Client: My target is an ArsR family transcriptional regulator: MSSGRTQYESDSDTVLSALGNKYSAEILCAAGTPKSAQALSEDIEIPIATCYRRIEELVDAGLLTCEGRELSEKGRRTNIYRRTVDELEVDFSEAEPEFSRKRRTEAKNQLQDQLEE
My starting nanobody is: EVQLVESGGGLVQPGGSLRLSCAASGFTFGSYDMGWFRQAPGQEREFVALITPRGSFTDYSDSAKGRFTISRDNAKNTVYLQMNSLKPEDTGVYFCAATNNDGDYRDPSVYEYWGQGTQVTVSS

Modelled complex:
Amino acid sequence: MSSGRTQYESDSDTVLSALGNKYSAEILCAAGTPKSAQALSEDIEIPIATCYRRIEELVDAGLLTCEGRELSEKGRRTNIYRRTVDELEVDFSEAEPEFSRKRRTEAKNQLQDQLEE
Amino acid sequence: EVQLVESGGGLVQPGGSLRLSCAASGFTFGSYDMGWFRQAPGQEREFVALITPRGSFTDYSDSAKGRFTISRDNAKNTVYLQMNSLKPEDTGVYFCAATNNDGDYRDPSVYEYWGQGTQVTVSS
């Protein structure tokens, strides 16, 4: 069954591990528009080092992407991150779990950015 | 068995530089924050630096900022501390430590694994 599925780029163990960590889901929910680690830490009210560690894991899993840099309130350039997917499907019918996702389009990203301005 | 083994300490004159290394084994190095602490005789261990698994976040004590640089090489399971512009106040035993706890990384009690330490002496 493959209707509507997009080929997953990271292995299933990496995705399962990243999603299973504390705060991972909250970060994904908050990152519909590009946000810095500092903004995510403040929005979700989580420790900054933990936020960076979760972001690193989610980027490794392909669930977040670094979209560039912006100036922080302290005048330093800092990375901003956006989730790559709104939803995931997992198939347990084979020997190993298989994940699939619908990639966000550039048009959807632009619409979301306008709505949250 | 988990091991953290520091090296690179020694005697250096004020203004000098040293590079400490910490080789890790027995745990999933790439999943842990790594930190450096130091301890002078009769003092408690004090925080020096922290680095997250991929290095996206680093932090330093006020005394280390601008002079010390933490880095890591996950392929070699090794964390480093480059120490420049050393001062006599930097003298002490330097420990590497590992944590994946969400607590205050400046607090030694949140670190699960510790090395044996390497001596750094800054003296004329």
How does it sit?

Consultant: All structures and binding effects here are computed, not measured, and may be mistaken. Numbering runs sequentially along each chain. The nanobody lies on the target helix spanning I48 to D60. Its CDR2 covers target I48, A49, Y52 and E56, while CDR1 and CDR3 converge on target R53.

Client: Binder R54 in CDR2 contacts target E56 and salt-bridges D60; binder N100 in CDR3 has a backbone hydrogen bond with target R53. Does R54Y with N100W give the target a stronger partner?

Consultant: No, a far weaker one is predicted, with no reliable pose. Either aromatic may be too bulky. The start remains the incumbent, our best so far.

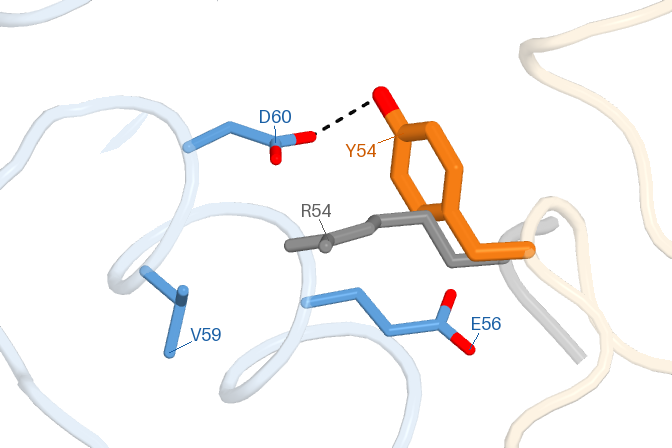
R54Y beside target E56, V59 and D60, with the old side chain gray, the new orange and target residues blue. The close-ups each come from a single predicted structure, whose polar contacts are dashed; the text counts only contacts that most of the models share.

Client: Binder S56 in CDR2 touches target Y52 and hydrogen-bonds to E56. How does S56F stack up against the incumbent?

Consultant: Ahead on predicted binding, so it carries forward. Phenylalanine gives up the side-chain hydrogen bond but keeps the backbone one, and lies against target Y52, E56 and now I55. Covering more nonpolar surface probably outweighs the lost bond.

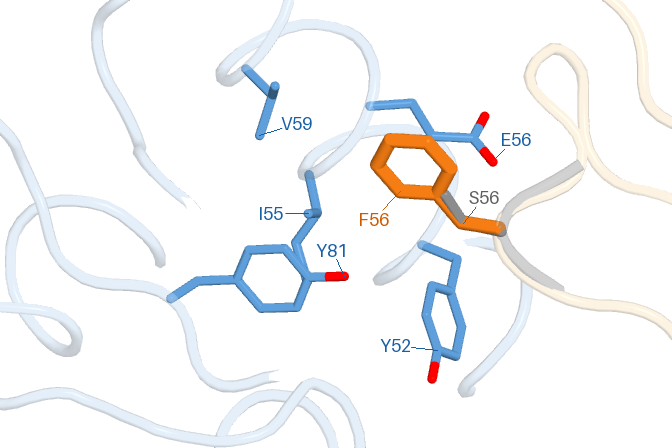
S56F among target Y52, I55, E56, V59 and Y81.

Client: Beside that new F56, binder F57 rests on target I48, A49 and Y52. Classify F56G with F57Y: affinity-enhancing, affinity-reducing or neutral?

Consultant: Strongly affinity-reducing in the prediction, without a dependable pose. Glycine removes the ring and loosens the backbone, a plausible cost, though tyrosine may contribute.

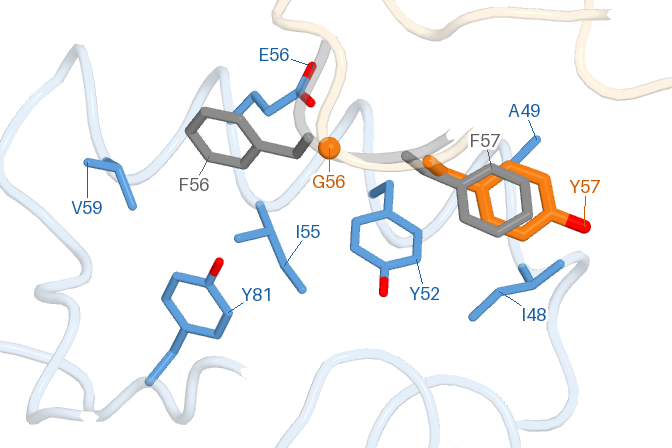
F56G and F57Y with target I48, A49, Y52, I55, E56, V59 and Y81.

Client: Binder D33 in CDR1 salt-bridges target R53, and binder F56 covers target I55. Does D33F with F56S bind better?

Consultant: No, it is expected to bind much worse, and its placement is uncertain. Serine undoes the earlier gain, so D33F cannot be judged separately.

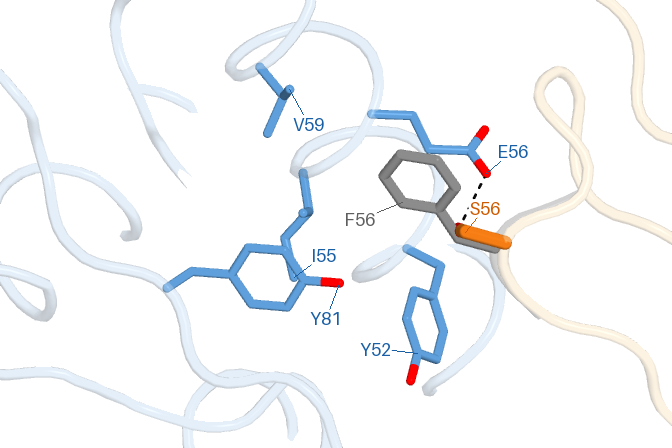
F56S beside target Y52, I55, E56, V59 and Y81.

Client: Binder T52 in CDR2 touches target A49 and hydrogen-bonds to E56, which binder F56 also contacts. True or false: T52Q with F56V strengthens binding.

Consultant: False; modelled binding gets far weaker, with no convincing arrangement. Glutamine may be too long for threonine's bond, and valine too short to replace the ring.

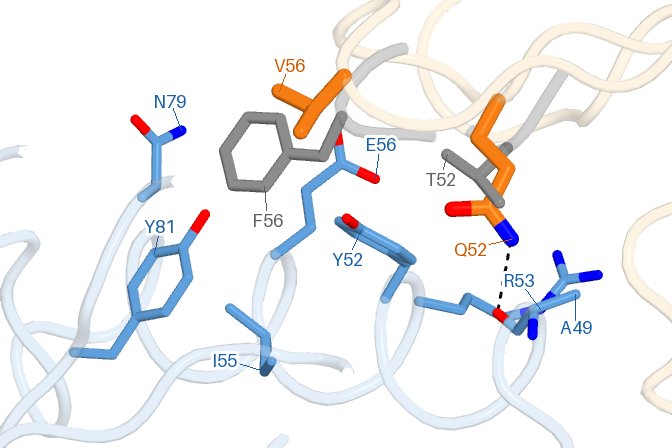
T52Q and F56V near target A49, Y52, R53, I55 and E56.

Client: Binder F57 covers target I48, A49 and Y52; binder D102 in CDR3 hydrogen-bonds to target T50 and salt-bridges R53. Does F57W with D102L make a stronger partner?

Consultant: No, a much weaker one by prediction, lacking a trustworthy pose. Tryptophan may overfill its site, while leucine cannot pair with arginine's charge.

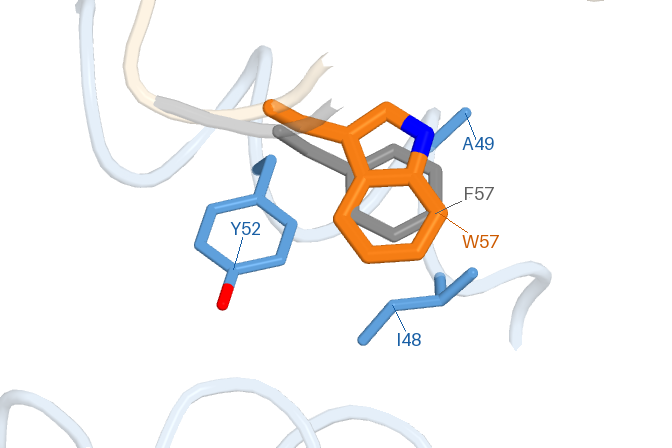
F57W against target I48, A49 and Y52.

Client: Binder D33 and R54 salt-bridge target R53 and D60, respectively. How does the D33Y, R54V variant compare with the incumbent?

Consultant: Roughly level in predicted binding, so neither mutation is kept. Tyrosine lies against target R53, and valine retains the packing and backbone bond with target E56. Binder S31 gains a backbone bond to target R53, while binder D102 trades its hydrogen bond to target T50 for a salt bridge with target R54. The two original bridges seem replaceable.

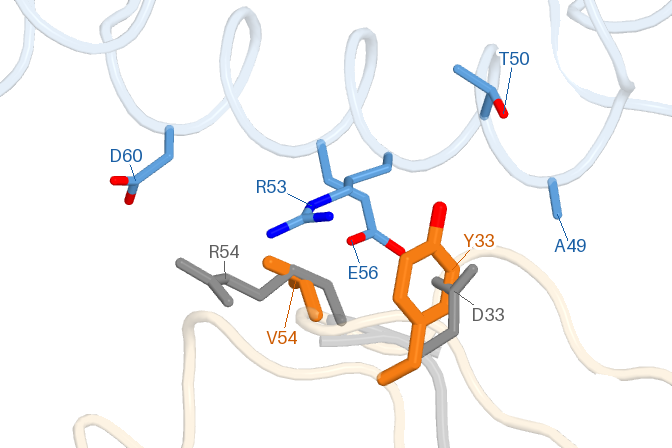
D33Y and R54V with target A49, T50, R53, E56 and D60.

Client: Binder T52 bonds to target E56, and both it and binder F57 touch target A49. How would you classify T52W with F57I?

Consultant: Sharply affinity-reducing, as computed, with no credible pose. Tryptophan may crowd the helix, and isoleucine lacks the flat face that phenylalanine offers it.

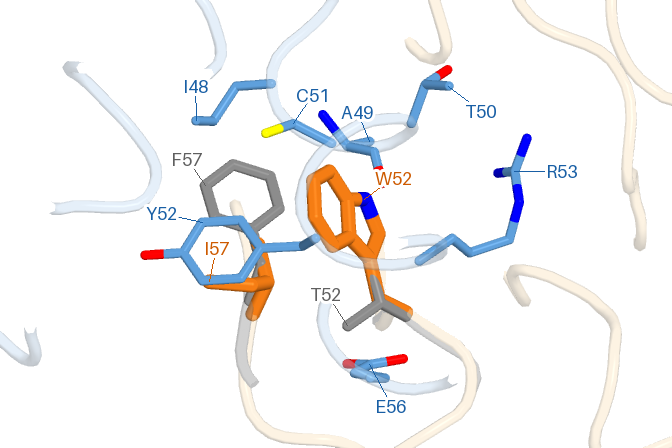
T52W and F57I, laid onto the incumbent's pose, near target I48, A49, Y52, R53 and E56.

Client: Binder R54 pairs with target D60, while binder N101 in CDR3 only grazes target T50 and R53. Does R54M with N101Q improve binding?

Consultant: Yes, predicted binding goes up, and both join S56F in the incumbent. Methionine loses the salt bridge but preserves the packing and backbone bond with target E56. Glutamine adds a backbone bond to target R53. That bond may help, or methionine may be cheaper to bury than arginine; this variant cannot separate them.

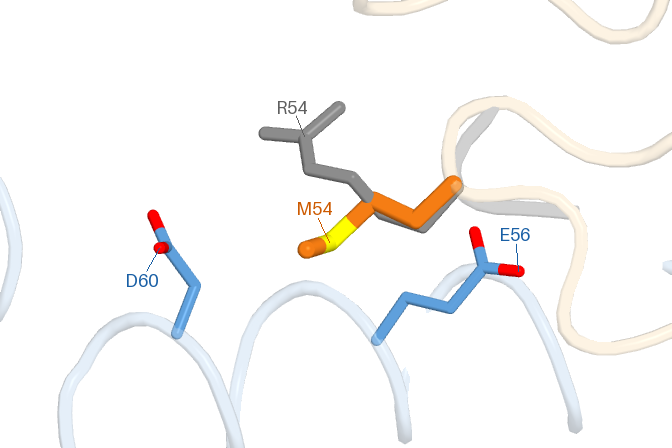
R54M beside target E56 and D60.

Client: Binder F56 now also reaches target V59, and binder Y105 in CDR3 leans on target A49. True or false: F56L with Y105L strengthens binding.

Consultant: False; computed binding falls steeply, and no reliable pose emerges. Both leucines are hydrophobic, so ring size or shape probably matters at one or both sites.

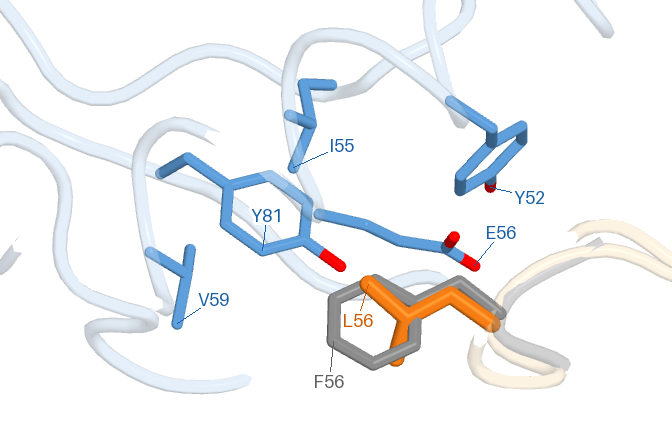
F56L among target Y52, I55, E56, V59 and Y81.

Client: Binder F56 and F57 flank target Y52. Does F56S with F57Y give the target a stronger partner?

Consultant: No, a far weaker one is expected. Tyrosine keeps phenylalanine's contacts. Serine regains its hydrogen bond to target E56 but loses I55 and V59, and binder G55 loses its backbone bond to target E56. Lost nonpolar packing is the likely cost, consistent with S56F alone.

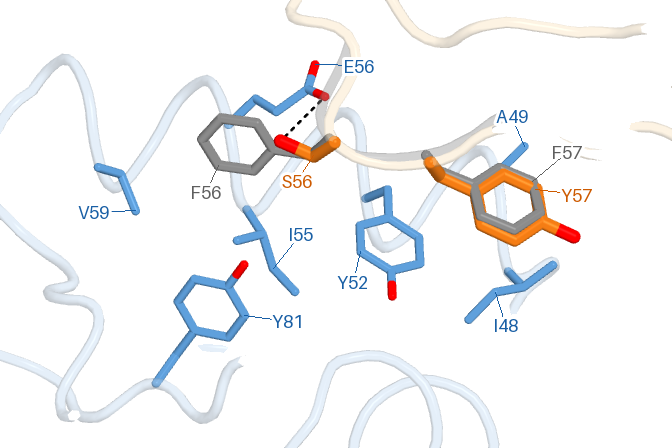
F56S and F57Y with target I48, A49, Y52, I55, E56, V59 and Y81.

Client: Binder D33 still salt-bridges target R53; binder V110 in CDR3 makes no lasting contact. How does D33L with V110S stack up?

Consultant: Ahead of the incumbent in modelled binding, so both are kept. Leucine rests against target R53, which binder Y105 now also touches and hydrogen-bonds. Binder D102 leaves target T50 and gains a bridge to target R54, while binder T52 loses contact with target A49. A better fit around target R53 may explain the gain, though V110S could contribute indirectly.

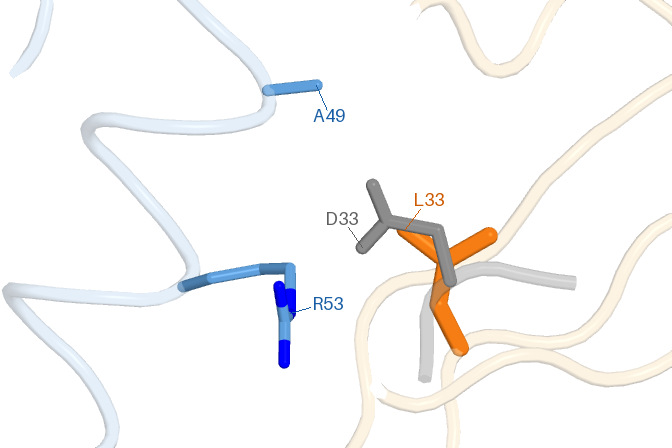
D33L beside target A49 and R53.

Client: Binder P53 in CDR2 just brushes target R53 and E56; binder D102 bridges target R53 and R54. Classify P53N with D102Q.

Consultant: Predicted to be heavily affinity-reducing. Asparagine hydrogen-bonds to target R53 and, through backbone, E56; binder S31 and T52 also gain contacts with target R53. But neutral glutamine only skims the target, and losing both salt bridges probably outweighs those additions.

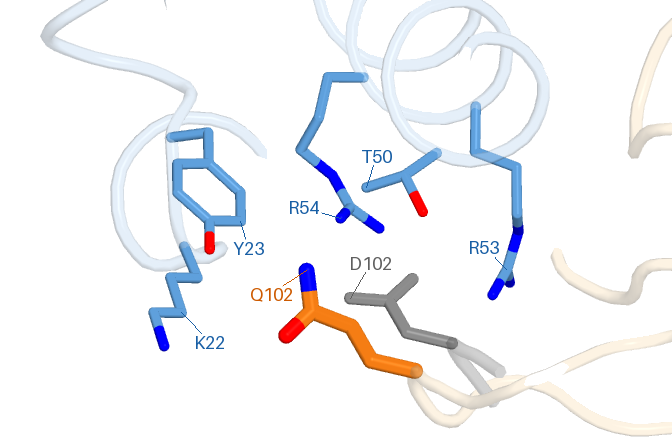
D102Q near target K22, Y23, T50, R53 and R54.

Client: Binder F57 sits on target I48, A49 and Y52, and binder N100 has its backbone bond to target R53. Does F57V with N100D bind better?

Consultant: No, predicted binding is much worse, with the pose unresolved. Valine may leave that patch uncovered, or the new charge may disturb CDR3.

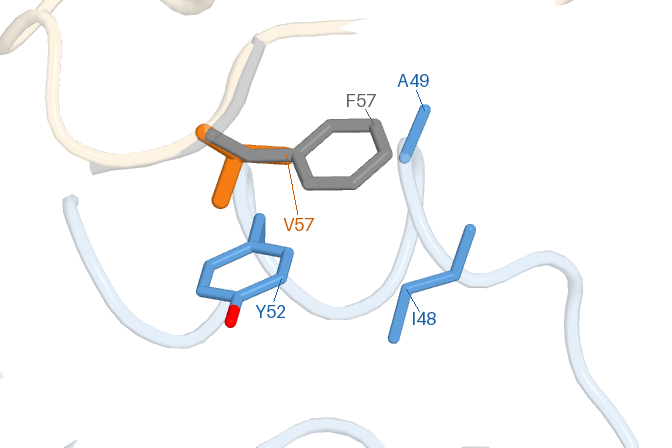
F57V, laid onto the incumbent's pose, beside target I48, A49 and Y52.

Client: Binder P53 has only glancing contact with target R53 and E56. True or false: P53Y strengthens binding.

Consultant: False; expected binding is far weaker, with no dependable contacts to explain why. Proline may shape CDR2, or there may be no room for tyrosine.

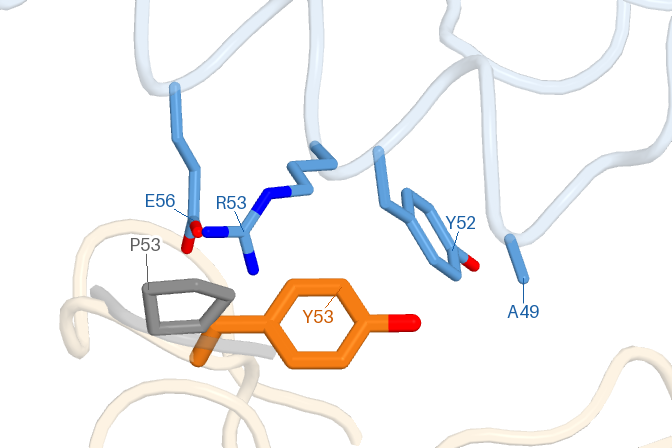
P53Y near target A49, Y52, R53 and E56.

Client: Which design is best overall?

Consultant: The one carrying D33L, R54M, S56F, N101Q and V110S, predicted to bind far better than the start, with a confidently modelled interface: EVQLVESGGGLVQPGGSLRLSCAASGFTFGSYLMGWFRQAPGQEREFVALITPMGFFTDYSDSAKGRFTISRDNAKNTVYLQMNSLKPEDTGVYFCAATNQDGDYRDPSSYEYWGQGTQVTVSS

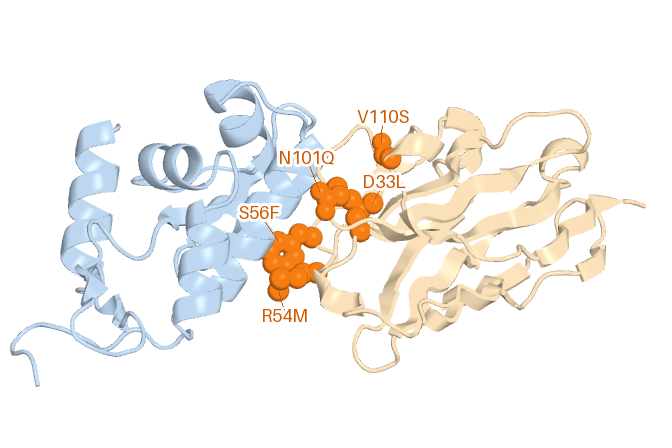
The final complex, with the target pale blue, the binder pale orange and side chains differing from the start as orange spheres.

Client: What does this target want from a binder?

Consultant: The predictions favor phenylalanines at binder 56 and 57, covering target I48, A49, Y52, I55, V59 and Y81. Only S56F shows a benefit in isolation; every F57 replacement comes with another mutation. Nearby, they favor compact binder T52 and P53, with T52 and the backbone of binder 54 to 56 hydrogen-bonding to target E56.

Around target R53, they favor packing from binder L33 and Y105, backbone bonds from binder N100 and Q101, and an acid at binder 102 that also reaches target R54. Binder 33 and 54 need no charge, and leucine and methionine suit them. The changes to avoid are tyrosine at binder 53 and, judging from paired mutations, shrinking the interface aromatics, enlarging T52 or neutralizing D102.